A histidine at the tip of a lysine-rich loop marked this site on the DUF615 domain-containing protein from Thermodesulfobacteriota, beside a helical surface of mixed nonpolar and charged residues. The starting binder was a 72-residue minibinder. All structures and binding changes described here were computed predictions, and none was measured.

Target sequence: MTENEIQEEEYGEERKSRSQIKREVQALQKMGEQLVTLSKDQLNAIDMAPELREAVLFAKKSKKHEAVRRQMQRIGAIMREVDPEPVRKALEDIAGGKHQDALRFKQVEGWRDQILAGDDALLEELTGQFQDADRQKLRQLARNARKEKAAEKPPKSSRALFRYLMELAKSAL

Starting binder sequence: SPDVEFSFTDKIILLILVENGEEDEAKELLSEILGELSVDDLKLVPSIIPGEDYVEIEFEADGEEYSVRIPQ

That histidine, target H65, was surrounded by binder I13 and L17 from the first helix and E25 and L29 from the second. The binder's first helix also lay across target V36, T37, V68 and M72, while its D10 formed a salt bridge with target R69. Each trial made swaps in the parent sequence, the best binder up to that point, and was compared with it.

The first trial combined N20->Q with P50->M, and predicted binding was weaker. In the binder's first helix, Q20 kept the asparagine's hydrogen bonds to the backbone of target K60 and S62, but M50 lost the loop proline's contact with target F105. Binder I16, L17 and D53 also lost contacts, while T9 and E32 gained some, suggesting a small shift in how the binder sat.

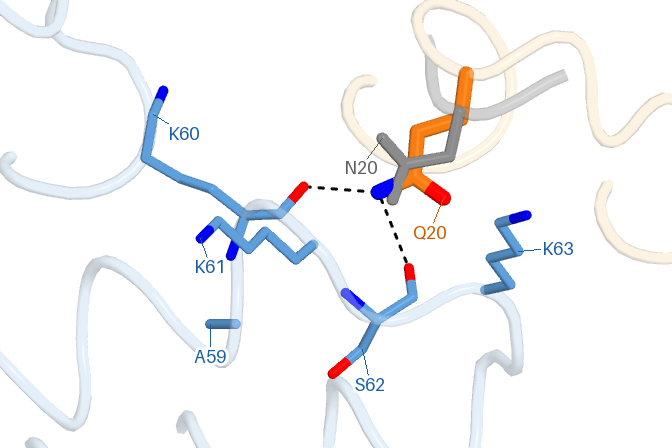
N20->Q near target K60, K61 and S62, with the old side chain in gray, the new one in orange and target residues in blue. Dashes in these pictures mark polar contacts in a single prediction; the text counts only contacts that most of the models share.

I12->V and E19->Q, both in the first helix, were together predicted to be advantageous, and this variant became the parent sequence. V12 reached target V36, T37 and M72 just as isoleucine had, and position 19 had no stable contact before or after. Binder L15 newly touched target T37, so the smaller valine may have let the helix settle closer, although removing the charge at 19 could also have contributed.

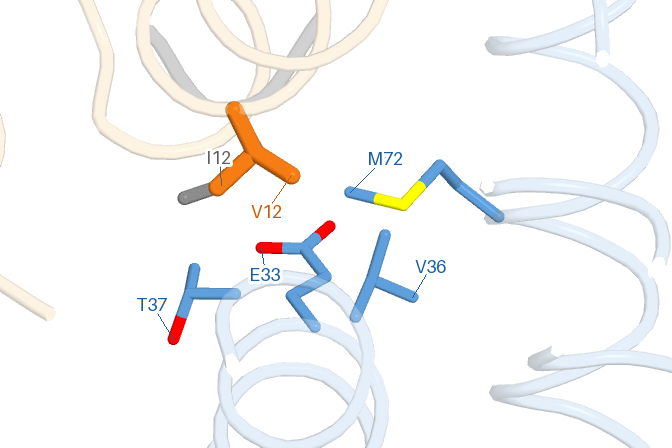
I12->V among target V36, T37 and M72.

Pairing E22->F with E25->L was predicted to be severely damaging. E22, in the loop after the binder's first helix, had rested against target K63, while E25 had touched target K64 and hydrogen-bonded to both the side chain and backbone of H65. The variant could not be placed reliably, so its contacts were unknown, but leucine had no side-chain oxygens with which to make those bonds.

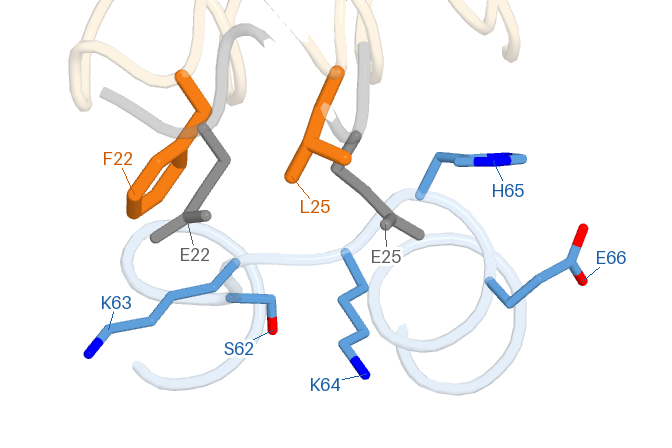
E22->F and E25->L beside target K63, K64 and H65.

With L17->F and E22->M, predicted binding was much weaker. L17 had fitted against target K63, K64 and H65, and the phenylalanine exchanged K64 for V68, while M22 stayed on K63. Binder N20 lost its contact with target K61 and its bond to S62, and binder E25 no longer lay against target K64. The larger ring plausibly disturbed the fit along this loop.

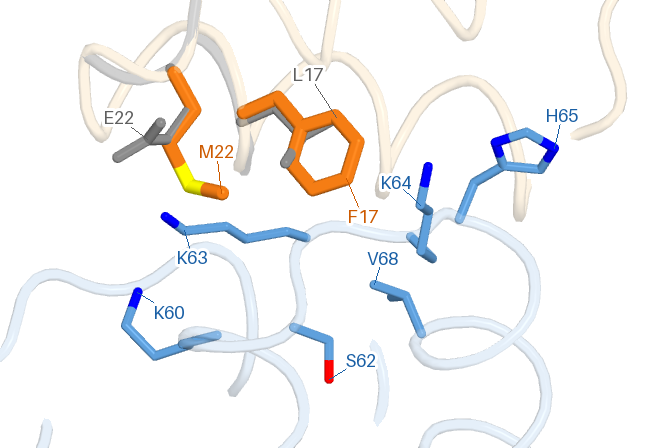
L17->F and E22->M near target K63, K64, H65 and V68, with the old binder overlaid on the new pose.

E25->R and L29->I, in the second helix, were predicted to be highly damaging. R25 gave up the glutamate's hydrogen bonds to target H65, bonded to the K63 backbone instead, and put a positive charge beside K64. I29 still touched target H65, though binder V12 left target T37. The lost bonds and charge repulsion seemed the likeliest causes.

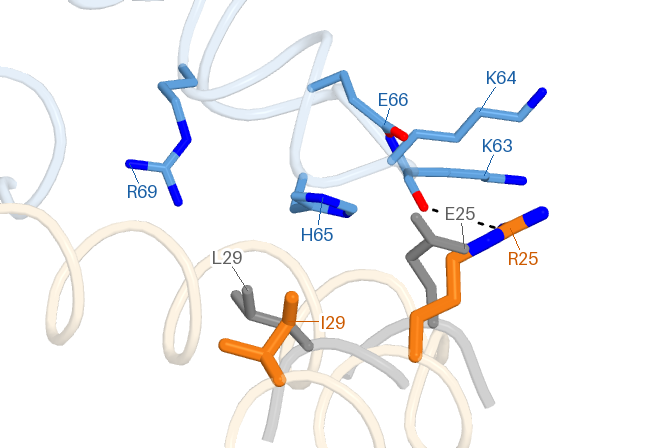
E25->R and L29->I around target K63, K64 and H65.

Predicted binding also fell sharply with T9->F and E22->D. In the first helix, T9 had hydrogen-bonded to target E33. Phenylalanine touched E33, R69 and M72 on the target but could not make that bond, and the extra contact apparently did not compensate. D22 remained against target K63, while binder N20 lost touch with target K61.

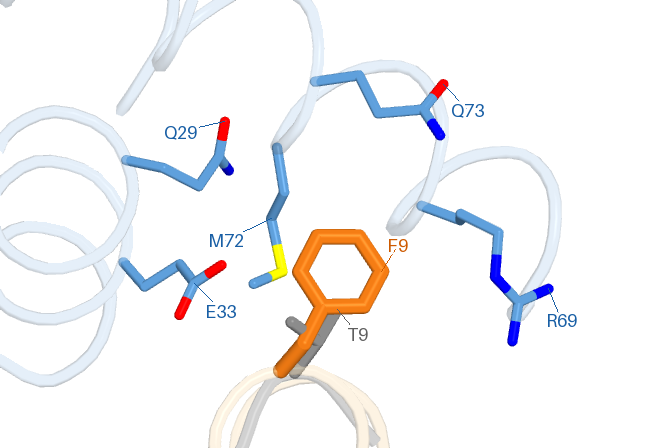
T9->F near target E33, R69 and M72.

The combination of E22->K and L29->Y was predicted to be tolerated, with essentially no change, and the parent sequence was kept. K22 still lay against target K63, and Y29 kept the leucine's contact with target H65 while adding a hydrogen bond to R69. Unless the swaps offset each other, position 22 did not need a negative charge, which pointed toward the accompanying swaps as the cause of the earlier losses.

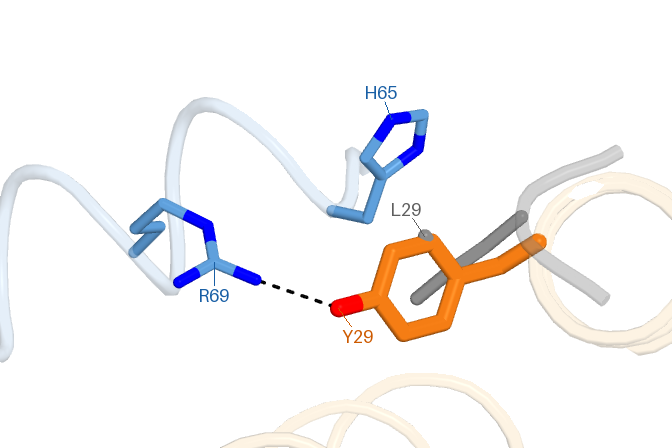
L29->Y beside target H65 and R69.

T9->L together with I13->Y was predicted to be severely damaging, and no trustworthy bound arrangement emerged. Leucine removed the hydroxyl that had bonded to target E33. Tyrosine may have been too large for the space I13 had filled between target H65, V68 and R69, but the two effects could not be separated.

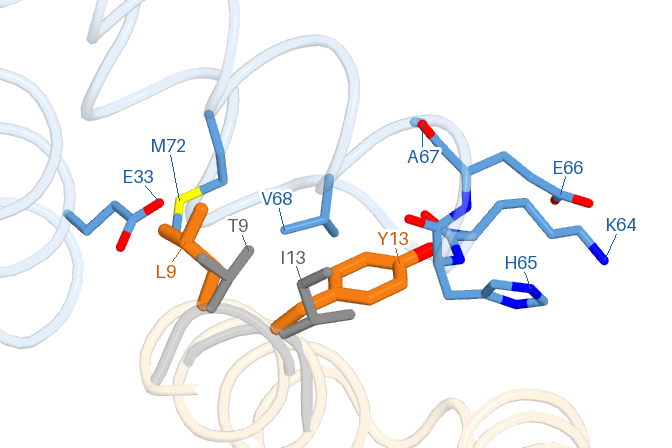
T9->L and I13->Y near target E33, H65, V68 and M72, with the variant overlaid on the earlier pose.

V12->I with Q72->L was predicted to be tolerated, leaving binding about level, and was not carried forward. The restored isoleucine met target V36, T37 and M72, as valine had. At the binder's C terminus, L72 kept the main-chain hydrogen bond to target K98 and also touched T37, while binder N20 lost target K61. Either branched side chain seemed to fit at position 12.

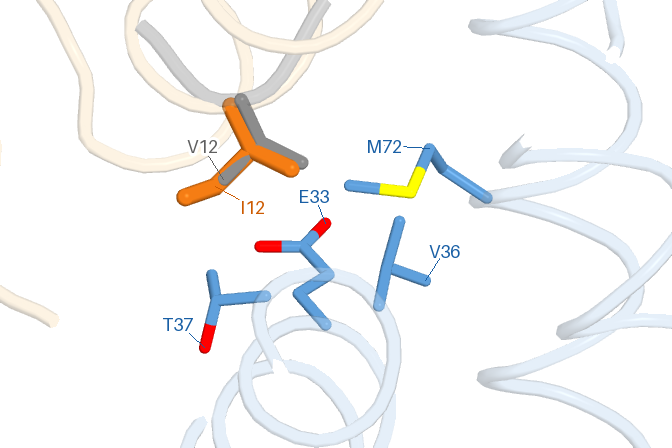
V12->I among target V36, T37 and M72.

The swaps L17->P and E25->D were predicted to be highly damaging, and the binder's placement became too uncertain to read. Proline probably distorted the first helix where leucine had met target K63, K64 and H65. Aspartate kept the charge at 25 but may have been too short to reproduce the glutamate's bonds to target H65.

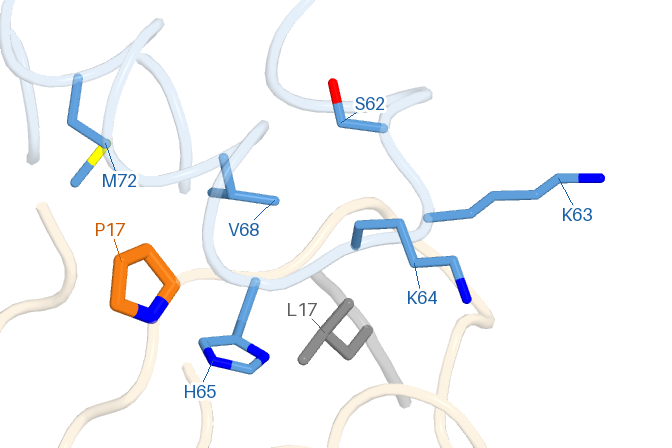
L17->P near target K63, K64 and H65, with the variant overlaid on the earlier pose.

Predicted binding was weaker with I13->A and D53->E. Alanine reached only target V68, losing the isoleucine's contacts with H65 and R69, whereas E53, in a binder loop, stayed against target K98 as aspartate had. An underfilled space at position 13 was the more likely explanation.

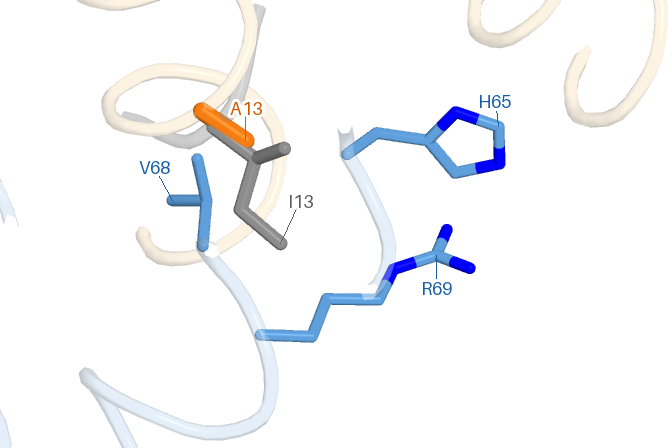
I13->A facing target H65, V68 and R69.

F8->L and D10->F, early in the first helix, were predicted to be damaging. The F8 ring had spanned target K30, E33 and Q34, but leucine touched only E33. F10 lost the salt bridge to target R69 and found no lasting partner, and binder V12 slipped off target T37. Either swap could have accounted for the decline.

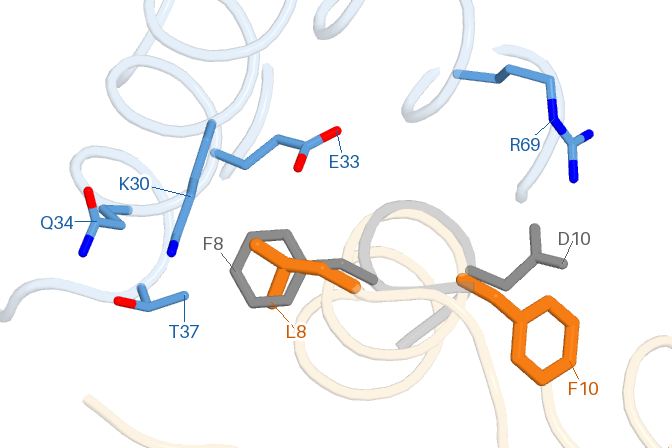
F8->L and D10->F near target K30, E33, Q34 and R69.

With I16->V and Q72->L, predicted binding was stronger, and both swaps entered the parent sequence. In the first helix, V16 kept the isoleucine's contacts with target K60 and V68 but no longer reached V36. L72 retained the bond to target K98, which used the binder's main chain and so needed no particular side chain. Q72->L had brought no gain alongside V12->I, hinting that V16 mattered here, but the contacts did not explain the improvement.

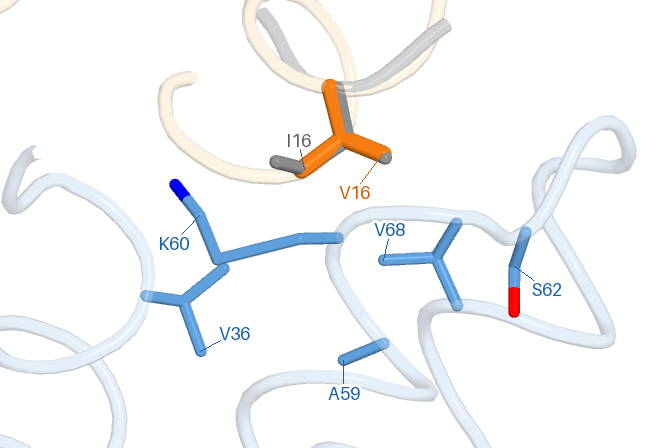
I16->V near target V36, K60 and V68.

L15->N with P50->M was predicted to be damaging. The polar asparagine lost the leucine's contact with target T37, and M50 again failed to hold target F105. Both swaps thus removed nonpolar contact, and the recurrence suggested that the compact proline ring suited that binder loop better than a flexible methionine.

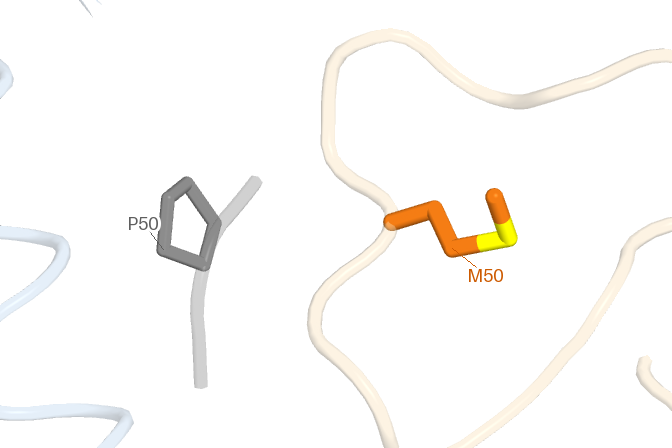
P50->M, with the old binder overlaid on the new pose and no target residue near enough to draw.

Predicted binding dropped with T9->M and L34->K. M9 touched target E33 and M72 but, like phenylalanine before it, could not hydrogen-bond to E33. Position 34, in the second helix, had no stable target contact in either form, so any effect there was probably indirect. Binder E28 newly touched target H65.

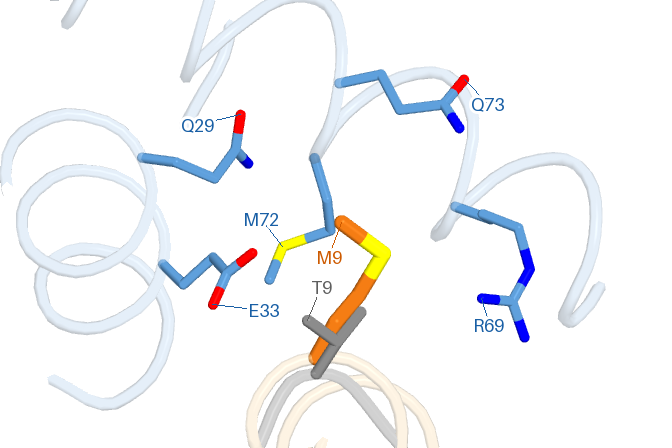
T9->M near target E33 and M72.

L17->Q and E22->N were predicted to be damaging. Q17 still touched target H65 but traded the leucine's packing against K63 and K64 for hydrogen bonds to the S62 and K63 backbone, and N22 likewise bonded to the K63 backbone. Binder E28 reached target H65, and binder E32 came near the like-charged target E66. The new polar bonds apparently did not replace a snug nonpolar fit.

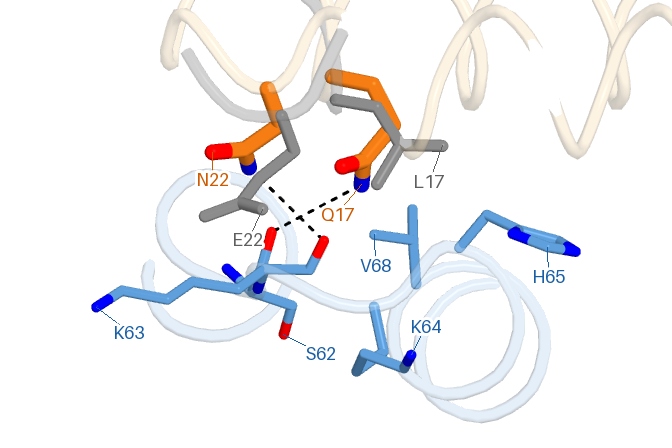
L17->Q and E22->N along target S62, K63, K64 and H65.

For F8->N and T9->R, predicted binding was weaker. N8 hydrogen-bonded to target E33 but gave up the ring's broad contact with K30, E33 and Q34. R9 lost the threonine's bond to target E33 and lay against M72 and R69, where like charges probably repelled.

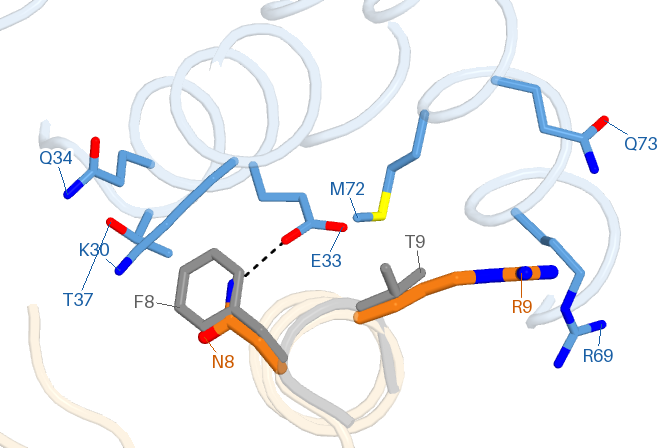
F8->N and T9->R near target K30, E33, Q34, R69 and M72.

The best design overall carried I12->V, I16->V, E19->Q and Q72->L. Its predicted binding was far stronger than that of the starting binder, and its interface was modelled with confidence.

Final binder sequence: SPDVEFSFTDKVILLVLVQNGEEDEAKELLSEILGELSVDDLKLVPSIIPGEDYVEIEFEADGEEYSVRIPL

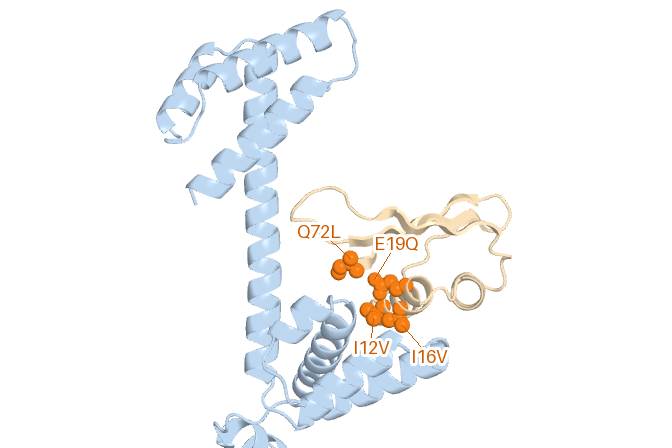
The final complex, with the target in pale blue, the binder in pale orange and the side chains changed from the start as orange spheres.

Because every trial paired two swaps, the preferences at single positions remained inferences. Around target H65 and its lysine-rich loop, the predictions favored binder E25 as a hydrogen-bonding partner, with medium-sized aliphatic side chains at I13 and L17. Along the rest of the first helix they favored an aromatic F8 over target K30, E33 and Q34, a small hydroxyl at T9 for target E33, and an acidic D10 for target R69. Compact branched residues suited binder positions 12 and 16, with L15 against target T37, N20 bonded to the target's backbone and P50 against target F105. Binder positions 22, 29 and 72 appeared more permissive. The predictions argued against larger side chains at 9, aromatic rings at 13 or 17, alanine at 13, proline or glutamine at 17, and shortening, neutralizing or reversing the glutamate at 25.